# Fitting a nanobody to a helical face and its loops

The target, a WYL domain-containing protein from Bacteroidales, poses a problem of mixed chemistry. Its helices place aromatic and aliphatic side chains beside acidic ones, and neighbouring loops expose polar groups and backbone. A binder must cover the greasy surface without leaving polar atoms buried and unpaired.

Target sequence: MYINKLTASERIVIRANEDHKHYLKSLPLHHSQRLIEDYGEYADFELYLSPTYDFIMKLHHIGAMIEVISPASLRKEMKGWISDIYELYKND

Starting nanobody: QVQLVESGGGLVQAGGSLRLSCAASGFSSSARISYWYRQAPGKEREWVAAIFYYGGSTEYADSVKGRFTISRDNAKNTVYLQMNSLKPEDTAVYYCYVEGVRGYWGQGTQVTVSA

Computed backbone of the complex, before any changes:
């Protein structure tokens, strides 16, 4: 069965700002979350999962306190959602 | 502009099959849930099926489990409802509903199942 190759878990890297990194250390977003490095002003975390709708919405709820560093496909998705929101207000 | 275009409705005899399509455009995000709803004359609109873009999970109303299948073609940005073993009780206008940053309804496509 070739399920692993077709149902890809992805390595996701997120960067949390100085305040939010403490939340992520205490309350991981996913059981696979591991700290890559704490640089002081921010910290990078890795996760291994296939993003679900709920996971994507959780990232958006956190807002600008985190940034998806990789993969590029998830960065593009984050931008797309923000762009769709922007379109609701763009003519103001 | 978001647009949802439904197609594939029609008249079919009981026991037959139809495949509905909902083609979506105008979204920048793929983080969406696509639904099929239906409304029979004089009845409330009722949920039929859902598919999540991420994760690919599907859910069905009890009345259609085992007979209907919701699916997605990401290349065509299109969601399908394969309806098998149709019954006269399945007669309704079928609506595509897509929940992205907000919800969007299609115009509906008529399905009529004759005895």
């Amino acid at each position: 069965m070739y399920i692993n190759k077709l149902t890809a878990s992805e390595r996701i890297v997120i960067r949390a700002n100085e305040d939010h990194k403490h939340y992520l250390k205490s309350l991981p977003l996913h059981h696979s979350q591991r700290l890559i490095e704490d640089y002081g002003e921010y910290a990078d975390f890795e996760l291994y999962l296939s993003p679900t709708y709920d996971f994507i919405m959780k990232l958006h709820h956190i807002g600008a306190m985190i940034e998806v560093i990789s993969p590029a496909s998830l960065r593009k998705e984050m931008k797309g959602w923000i762009s769709d929101i922007y379109e609701l207000y763009k003519n103001d | 502009q978001v647009q949802l275009v439904e197609s594939g409705g029609g008249l079919v005899q009981a026991g037959g099959s139809l495949r509905l399509s909902c083609a979506a455009s105008g979204f920048s995000s793929s983080a969406r849930i696509s639904y099929w709803y239906r409304q029979a004359p004089g009845k409330e609109r009722e949920w039929v099926a859902a598919i999540f873009y991420y994760g690919g999970s599907t859910e069905y109303a009890d009345s259609v489990k085992g007979r209907f299948t919701i699916s997605r073609d990401n290349a065509k940005n299109t969601v399908y409802l394969q309806m098998n073993s149709l019954k006269p009780e399945d007669t309704a206008v079928y609506y595509c509903y897509v929940e992205g940053v907000r919800g969007y309804w299609g115009q509906g496509t008529q399905v009529t199942v004759s005895a």

Numbering is sequential along each chain and follows no antibody scheme. All structures and outcomes are computed predictions, and real binding may differ.

Initially, the binder's CDR1 loop lies against target Glu77, Gly80, Trp81 and Asp84. CDR2 meets target Thr52, Tyr53, Ile56 and Glu77, while CDR3 covers target Trp81, Asp84, Ile85 and Leu88. Each round applies swaps to the current lead, the best binder so far.

## CDR1 and CDR2 at the helices

Round 1 swaps Ser30 to Asp, Phe52 to Glu and Tyr54 to Gln. Ser30's backbone hydrogen-bonds to target Glu77, Phe52 rests on target Tyr53, and Tyr54 contacts target Thr52 and Ile56 and bonds to Glu77. The variant is predicted to bind more readily and becomes the current lead.

Glu52 keeps the contact with target Tyr53 and adds a hydrogen bond to its backbone, and binder Ala31 reaches target Ile56. These gains may offset Gln54's lighter contacts and Asp30's like charge near target Glu77, but no single swap can be credited.

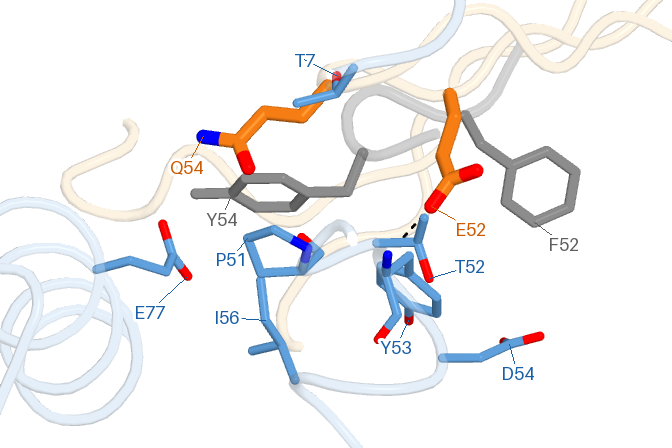
Tyr54 to Gln and Phe52 to Glu near target Tyr53, Ile56 and Glu77, with old side chains gray, new ones orange and target residues blue. In every panel, a dashed line is a polar contact in that particular model; the text follows the consensus of the predictions, so the two can differ.

Round 2 swaps Ser28 to Arg, Ser29 to Asn and Asp30 to Lys. Both serines touch target Gly80 and hydrogen-bond to Asp84, while Ser29 and Asp30 bond to target Glu77. Computationally, binding compares very unfavorably with the current lead, and no reliable pose emerges. Positive charge looks suited to this acidic patch, but larger side chains may crowd it.

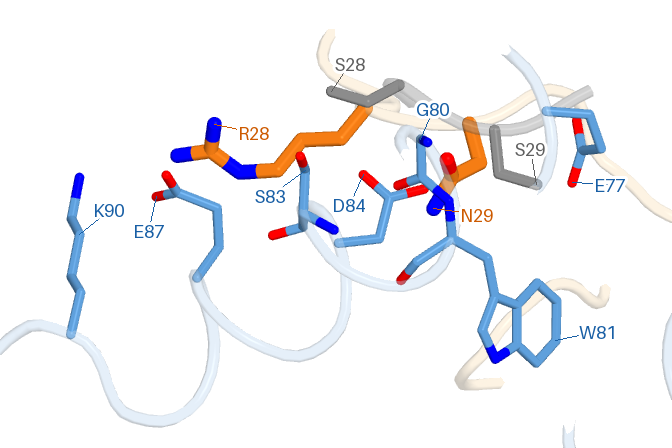
Ser29 to Asn and Ser28 to Arg, overlaid on the earlier pose near target Glu77 and Asp84.

Round 3 swaps Phe27 to Lys, Gly55 to His and Gly56 to Tyr, at positions that only graze target Asp84, Lys5 and Leu6, respectively. The variant is predicted to underperform the current lead badly. Its placement is uncertain, and such faint original contacts do not explain the loss.

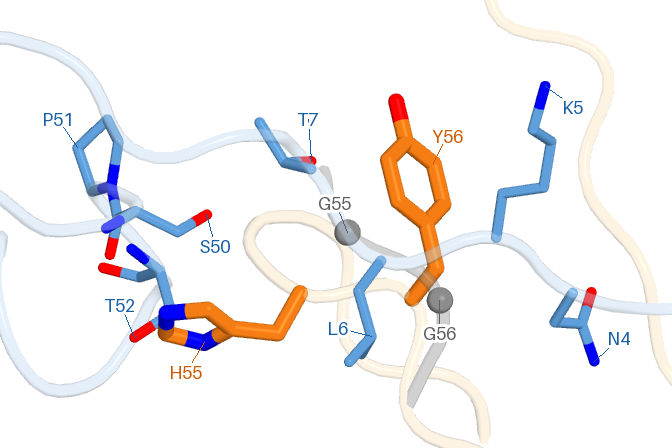
Gly56 to Tyr and Gly55 to His, overlaid on the earlier pose near target Lys5 and Leu6.

Round 4 swaps only Phe27, which skims target Asp84, to Gln. The modelled interface is much worse, with no dependable pose. The aromatic ring may support CDR1 from within, a job that a polar side chain would do poorly.

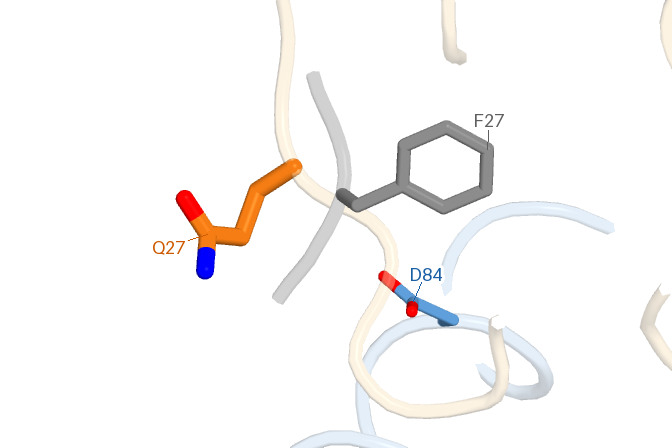
Phe27 to Gln, overlaid on the earlier pose near target Asp84.

## CDR2 and the target's loops

Round 5 swaps Thr58, which has no consistent target contact, to Tyr. The predicted effect is to strengthen binding, and Tyr58 joins the current lead. It only brushes target Met1 and Tyr2, so the contacts say little about why.

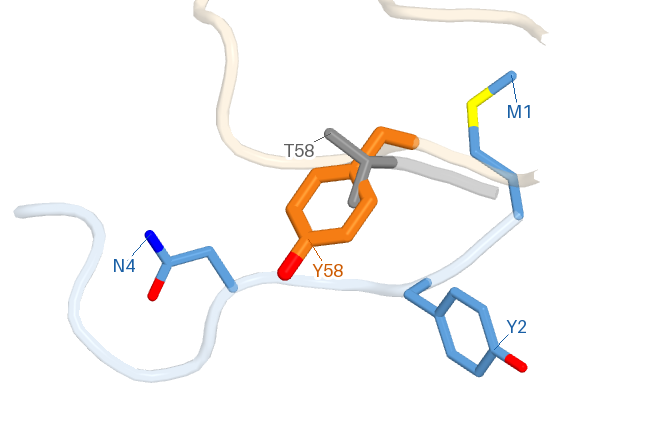
Thr58 to Tyr beside target Met1, Tyr2 and Asn4.

Round 6 swaps Gln54 to Thr, Gly56 to Ser and Glu59 to Phe. In the current lead, Gln54 hydrogen-bonds to target Ser50, Gly56 grazes target Ile3, and Glu59 grazes target Met1 and Tyr2. If these swaps are made, binding is expected to be far poorer.

The Ser50 bond disappears, perhaps because threonine is too short, and none of the new residues makes firm contact. Binder Tyr58 gains target Asn4, but binder Ala31 and Arg102 lose their packing on target Ile56 and Leu88.

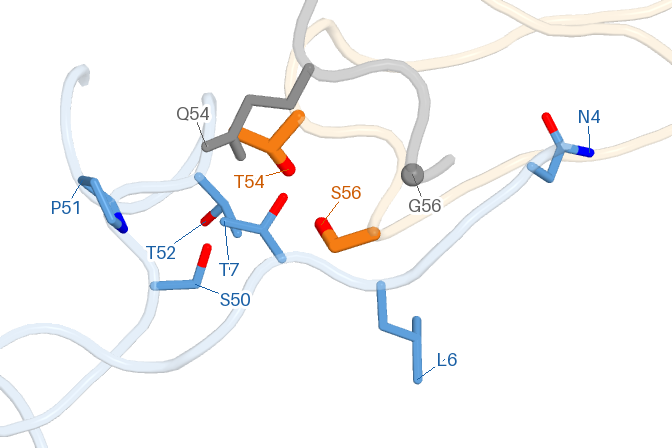
Gln54 to Thr and Gly56 to Ser near target Ser50, Pro51 and Thr52.

## Around target Tyr53 and Trp81

Round 7 swaps Phe27 to Lys, Arg32 to Val and Tyr53 to Trp. The first two lightly touch target Asp84 and Tyr53, respectively. Binder Tyr53 nestles against target Tyr53 and Ile56 and hydrogen-bonds to the Pro51 backbone. The variant is predicted to bind far less readily, and its pose is unresolved. Tryptophan lacks tyrosine's hydroxyl, though losing Phe27 could be enough.

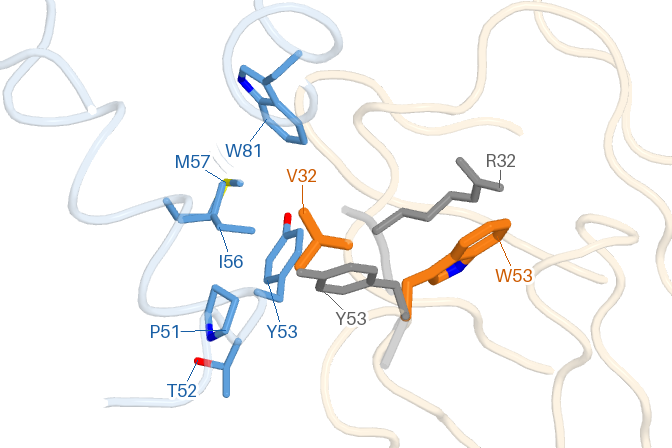
Tyr53 to Trp and Arg32 to Val, overlaid on the earlier pose near target Pro51, Tyr53 and Ile56.

Round 8 swaps Phe27 to Asn, Arg32 to Tyr and Gly56 to Phe, all in marginal contact with the target at Asp84, Tyr53 and Ile3, respectively. Computed binding compares very poorly with the current lead, without a trustworthy pose. Removing the Phe27 ring is again a plausible cause, which leaves the other swaps unjudged.

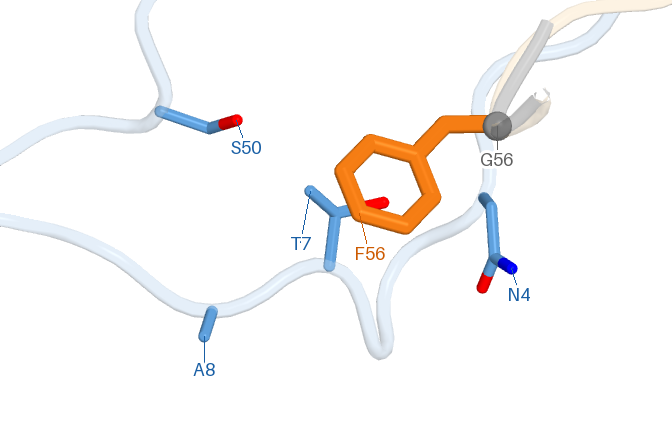
Gly56 to Phe, overlaid on the earlier pose near target Asn4 and Thr7.

Round 9 swaps Ser29 to Asn alone. The serine sits on target Gly80 and Trp81, bonding to Glu77 and, through its backbone, to Asp84. This binder is predicted to fall far short of the current lead and finds no convincing pose. Asparagine can also hydrogen-bond, so size or geometry is the likelier problem, and it could account for round 2 as well.

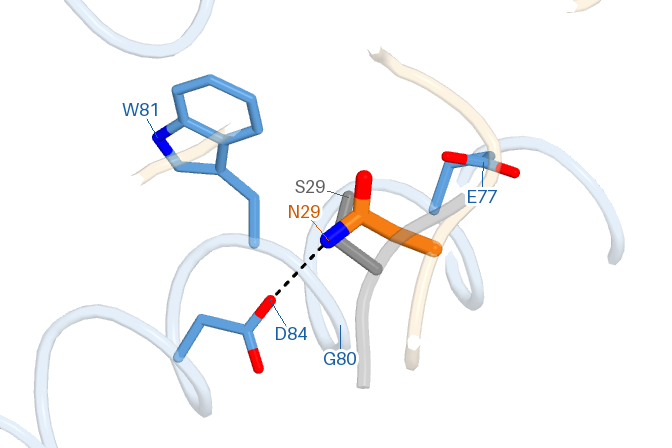
Ser29 to Asn among target Glu77, Gly80, Trp81 and Asp84.

Round 10 swaps Ser29 to Thr, Ile33 to Glu and Tyr104 to Arg. Ser29 links target Glu77 and Asp84, Ile33 lies on target Tyr53, and Tyr104 skims target Leu88. The modelled interface is much worse, and the placement unclear. Threonine's extra methyl may crowd the helix, or Glu33 may put charge where a greasy contact is preferred.

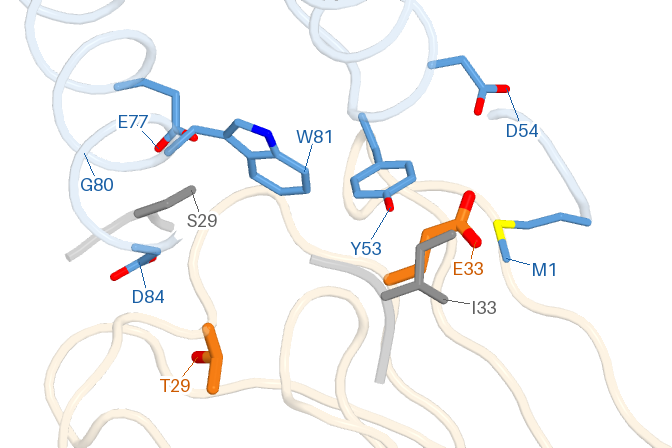
Ser29 to Thr and Ile33 to Glu, overlaid on the earlier pose near target Tyr53, Glu77 and Trp81.

## CDR3 and the outer contacts

Round 11 swaps Val101, which fits against target Trp81, Asp84 and Ile85, to Pro. The expected effect is to weaken binding sharply, and no reliable pose remains. Proline is also nonpolar, but its ring constrains the backbone and probably cannot reproduce valine's fit.

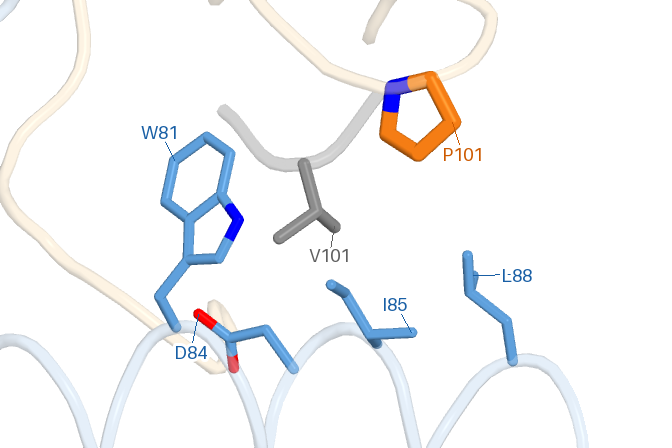
Val101 to Pro, overlaid on the earlier pose near target Trp81, Asp84 and Ile85.

Round 12 swaps Gly26 to Ala, Gly56 to Thr and Gly100 to Trp. Gly26 grazes target Asp84, Gly56 target Ile3, and Gly100 target Tyr53 and Trp81. With these swaps, predicted binding is far poorer and the pose uncertain. Tryptophan may lack room, or a lost glycine may distort a loop.

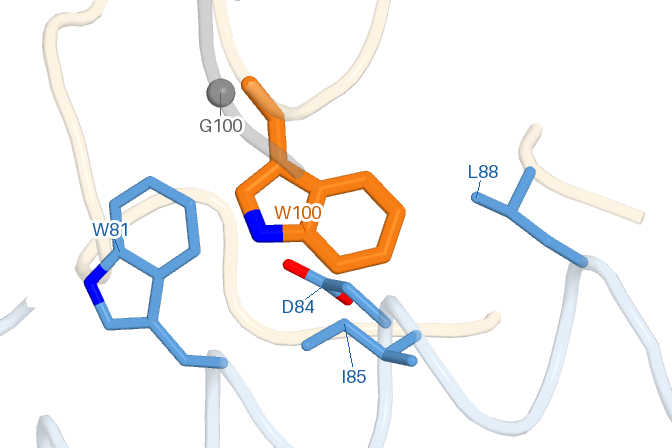
Gly100 to Trp near target Trp81, Asp84, Ile85 and Leu88.

Round 13 swaps Arg102, which leans on target Leu88, to Phe. The binder is now predicted to bind far less readily, with no settled placement. Although a ring seems a natural partner for leucine, arginine's flexible chain may cover it while keeping a charged tip in water.

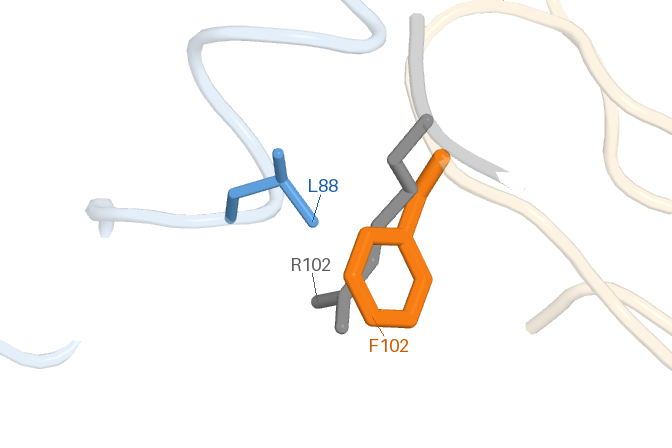
Arg102 to Phe beside target Leu88.

Round 14 swaps Val101, the partner of target Trp81, Asp84 and Ile85, to Met. Computationally, binding compares very unfavorably with the current lead, and the pose is indeterminate. Together with the proline result, this suggests that valine's compact, branched shape matters beyond its hydrophobicity.

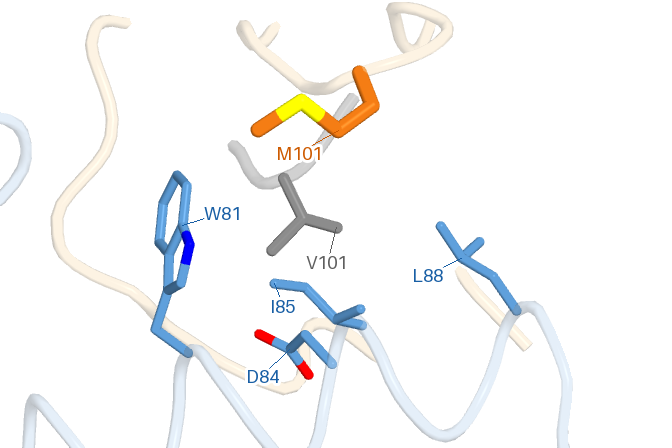
Val101 to Met, overlaid on the earlier pose near target Trp81 and Ile85.

Round 15 swaps Gly56, in slight contact with target Ile3, to Tyr. This variant is predicted to outperform the current lead and replaces it. Tyr56 packs against target Lys5 and Thr7 and forms a backbone-to-backbone hydrogen bond with Asn4, which binder Tyr58 now also contacts.

The ring probably helps hold CDR2 along this loop. Round 3 included the same swap, so its loss more likely comes from Lys27 or His55, although that design also lacks Tyr58.

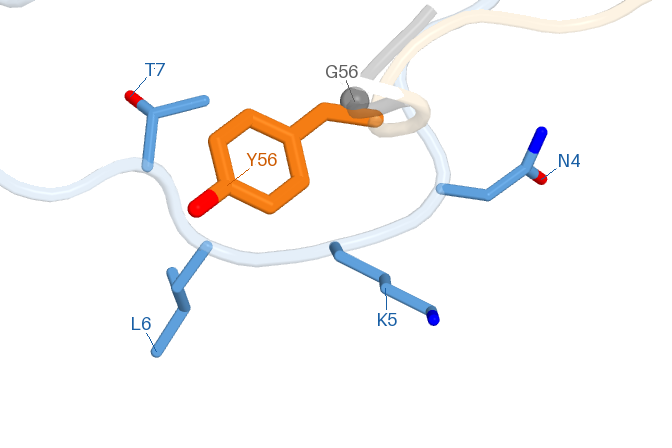
Gly56 to Tyr beside target Asn4, Lys5, Leu6 and Thr7.

Round 16 swaps Arg102, still resting on target Leu88, to Pro. The modelled interface is much worse, with no credible pose. Like phenylalanine, proline lacks arginine's flexibility and charge, either of which may matter here.

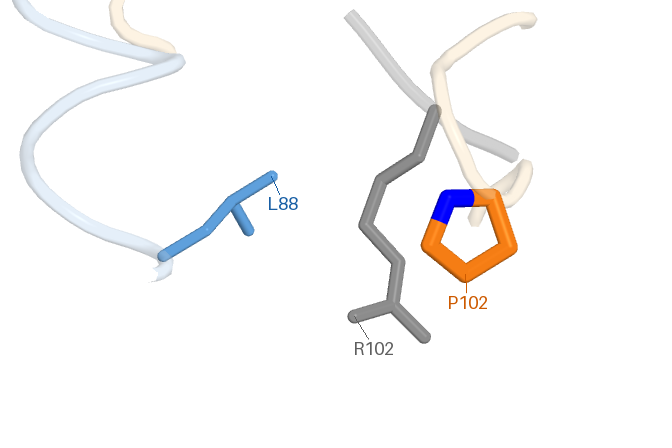
Arg102 to Pro, overlaid on the earlier pose near target Leu88.

Round 17 swaps Glu99, which grazes target Tyr53, to Ser. The predicted effect is to weaken binding, so the current lead stays. Ser99 makes no lasting contact, and CDR1's bonding changes.

Binder Arg32 gains a salt bridge to target Asp84, while Ser28 trades its backbone bond to Asp84 for other bonds to Asp84 and Gly80. Ser29 loses its bonds to target Glu77 and Asp84, which may outweigh those gains.

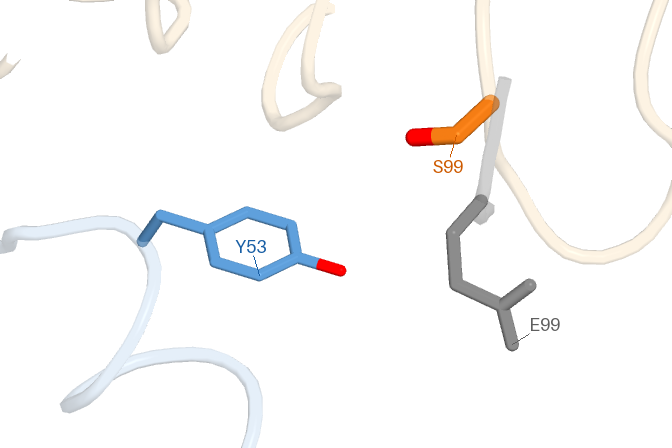
Glu99 to Ser near target Tyr53.

## What the target asks of a binder

The best design is that of round 15, carrying Asp30, Glu52, Gln54, Tyr56 and Tyr58. It is predicted to bind far better than the starting nanobody, with moderate confidence in the interface.

Final sequence: QVQLVESGGGLVQAGGSLRLSCAASGFSSDARISYWYRQAPGKEREWVAAIEYQGYSYEYADSVKGRFTISRDNAKNTVYLQMNSLKPEDTAVYYCYVEGVRGYWGQGTQVTVSA

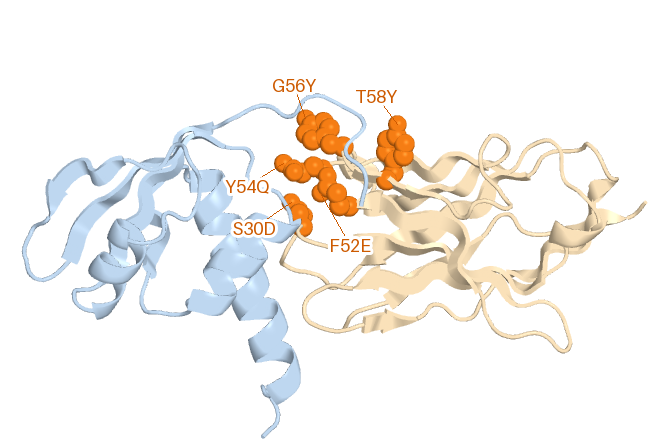
The final complex, with the target pale blue, the binder pale orange and side chains that differ from the start as orange spheres.

Along the acidic helix, the predictions favor small CDR1 residues, especially Ser29, and backbone hydrogen bonds from binder positions 28 to 31 to target Glu77 and Asp84. They favor compact Val101 against target Trp81 and Ile85, and flexible Arg102 over target Leu88. Binder Ile33 and Tyr53 cover target Tyr53, though neither is tested alone.

At the target's loops, the predictions favor tyrosines at binder positions 56 and 58, which add side-chain packing and pair their backbones with target Asn4 and Tyr2. Binder Gln54 supplies a polar link to target Ser50.

The predictions argue against enlarging Ser29, putting Pro or Met at 101, or putting Phe or Pro at 102. They also disfavor a polar residue in place of Phe27 and serine in place of Glu99, since even binder residues with little target contact may hold the binding loops in shape.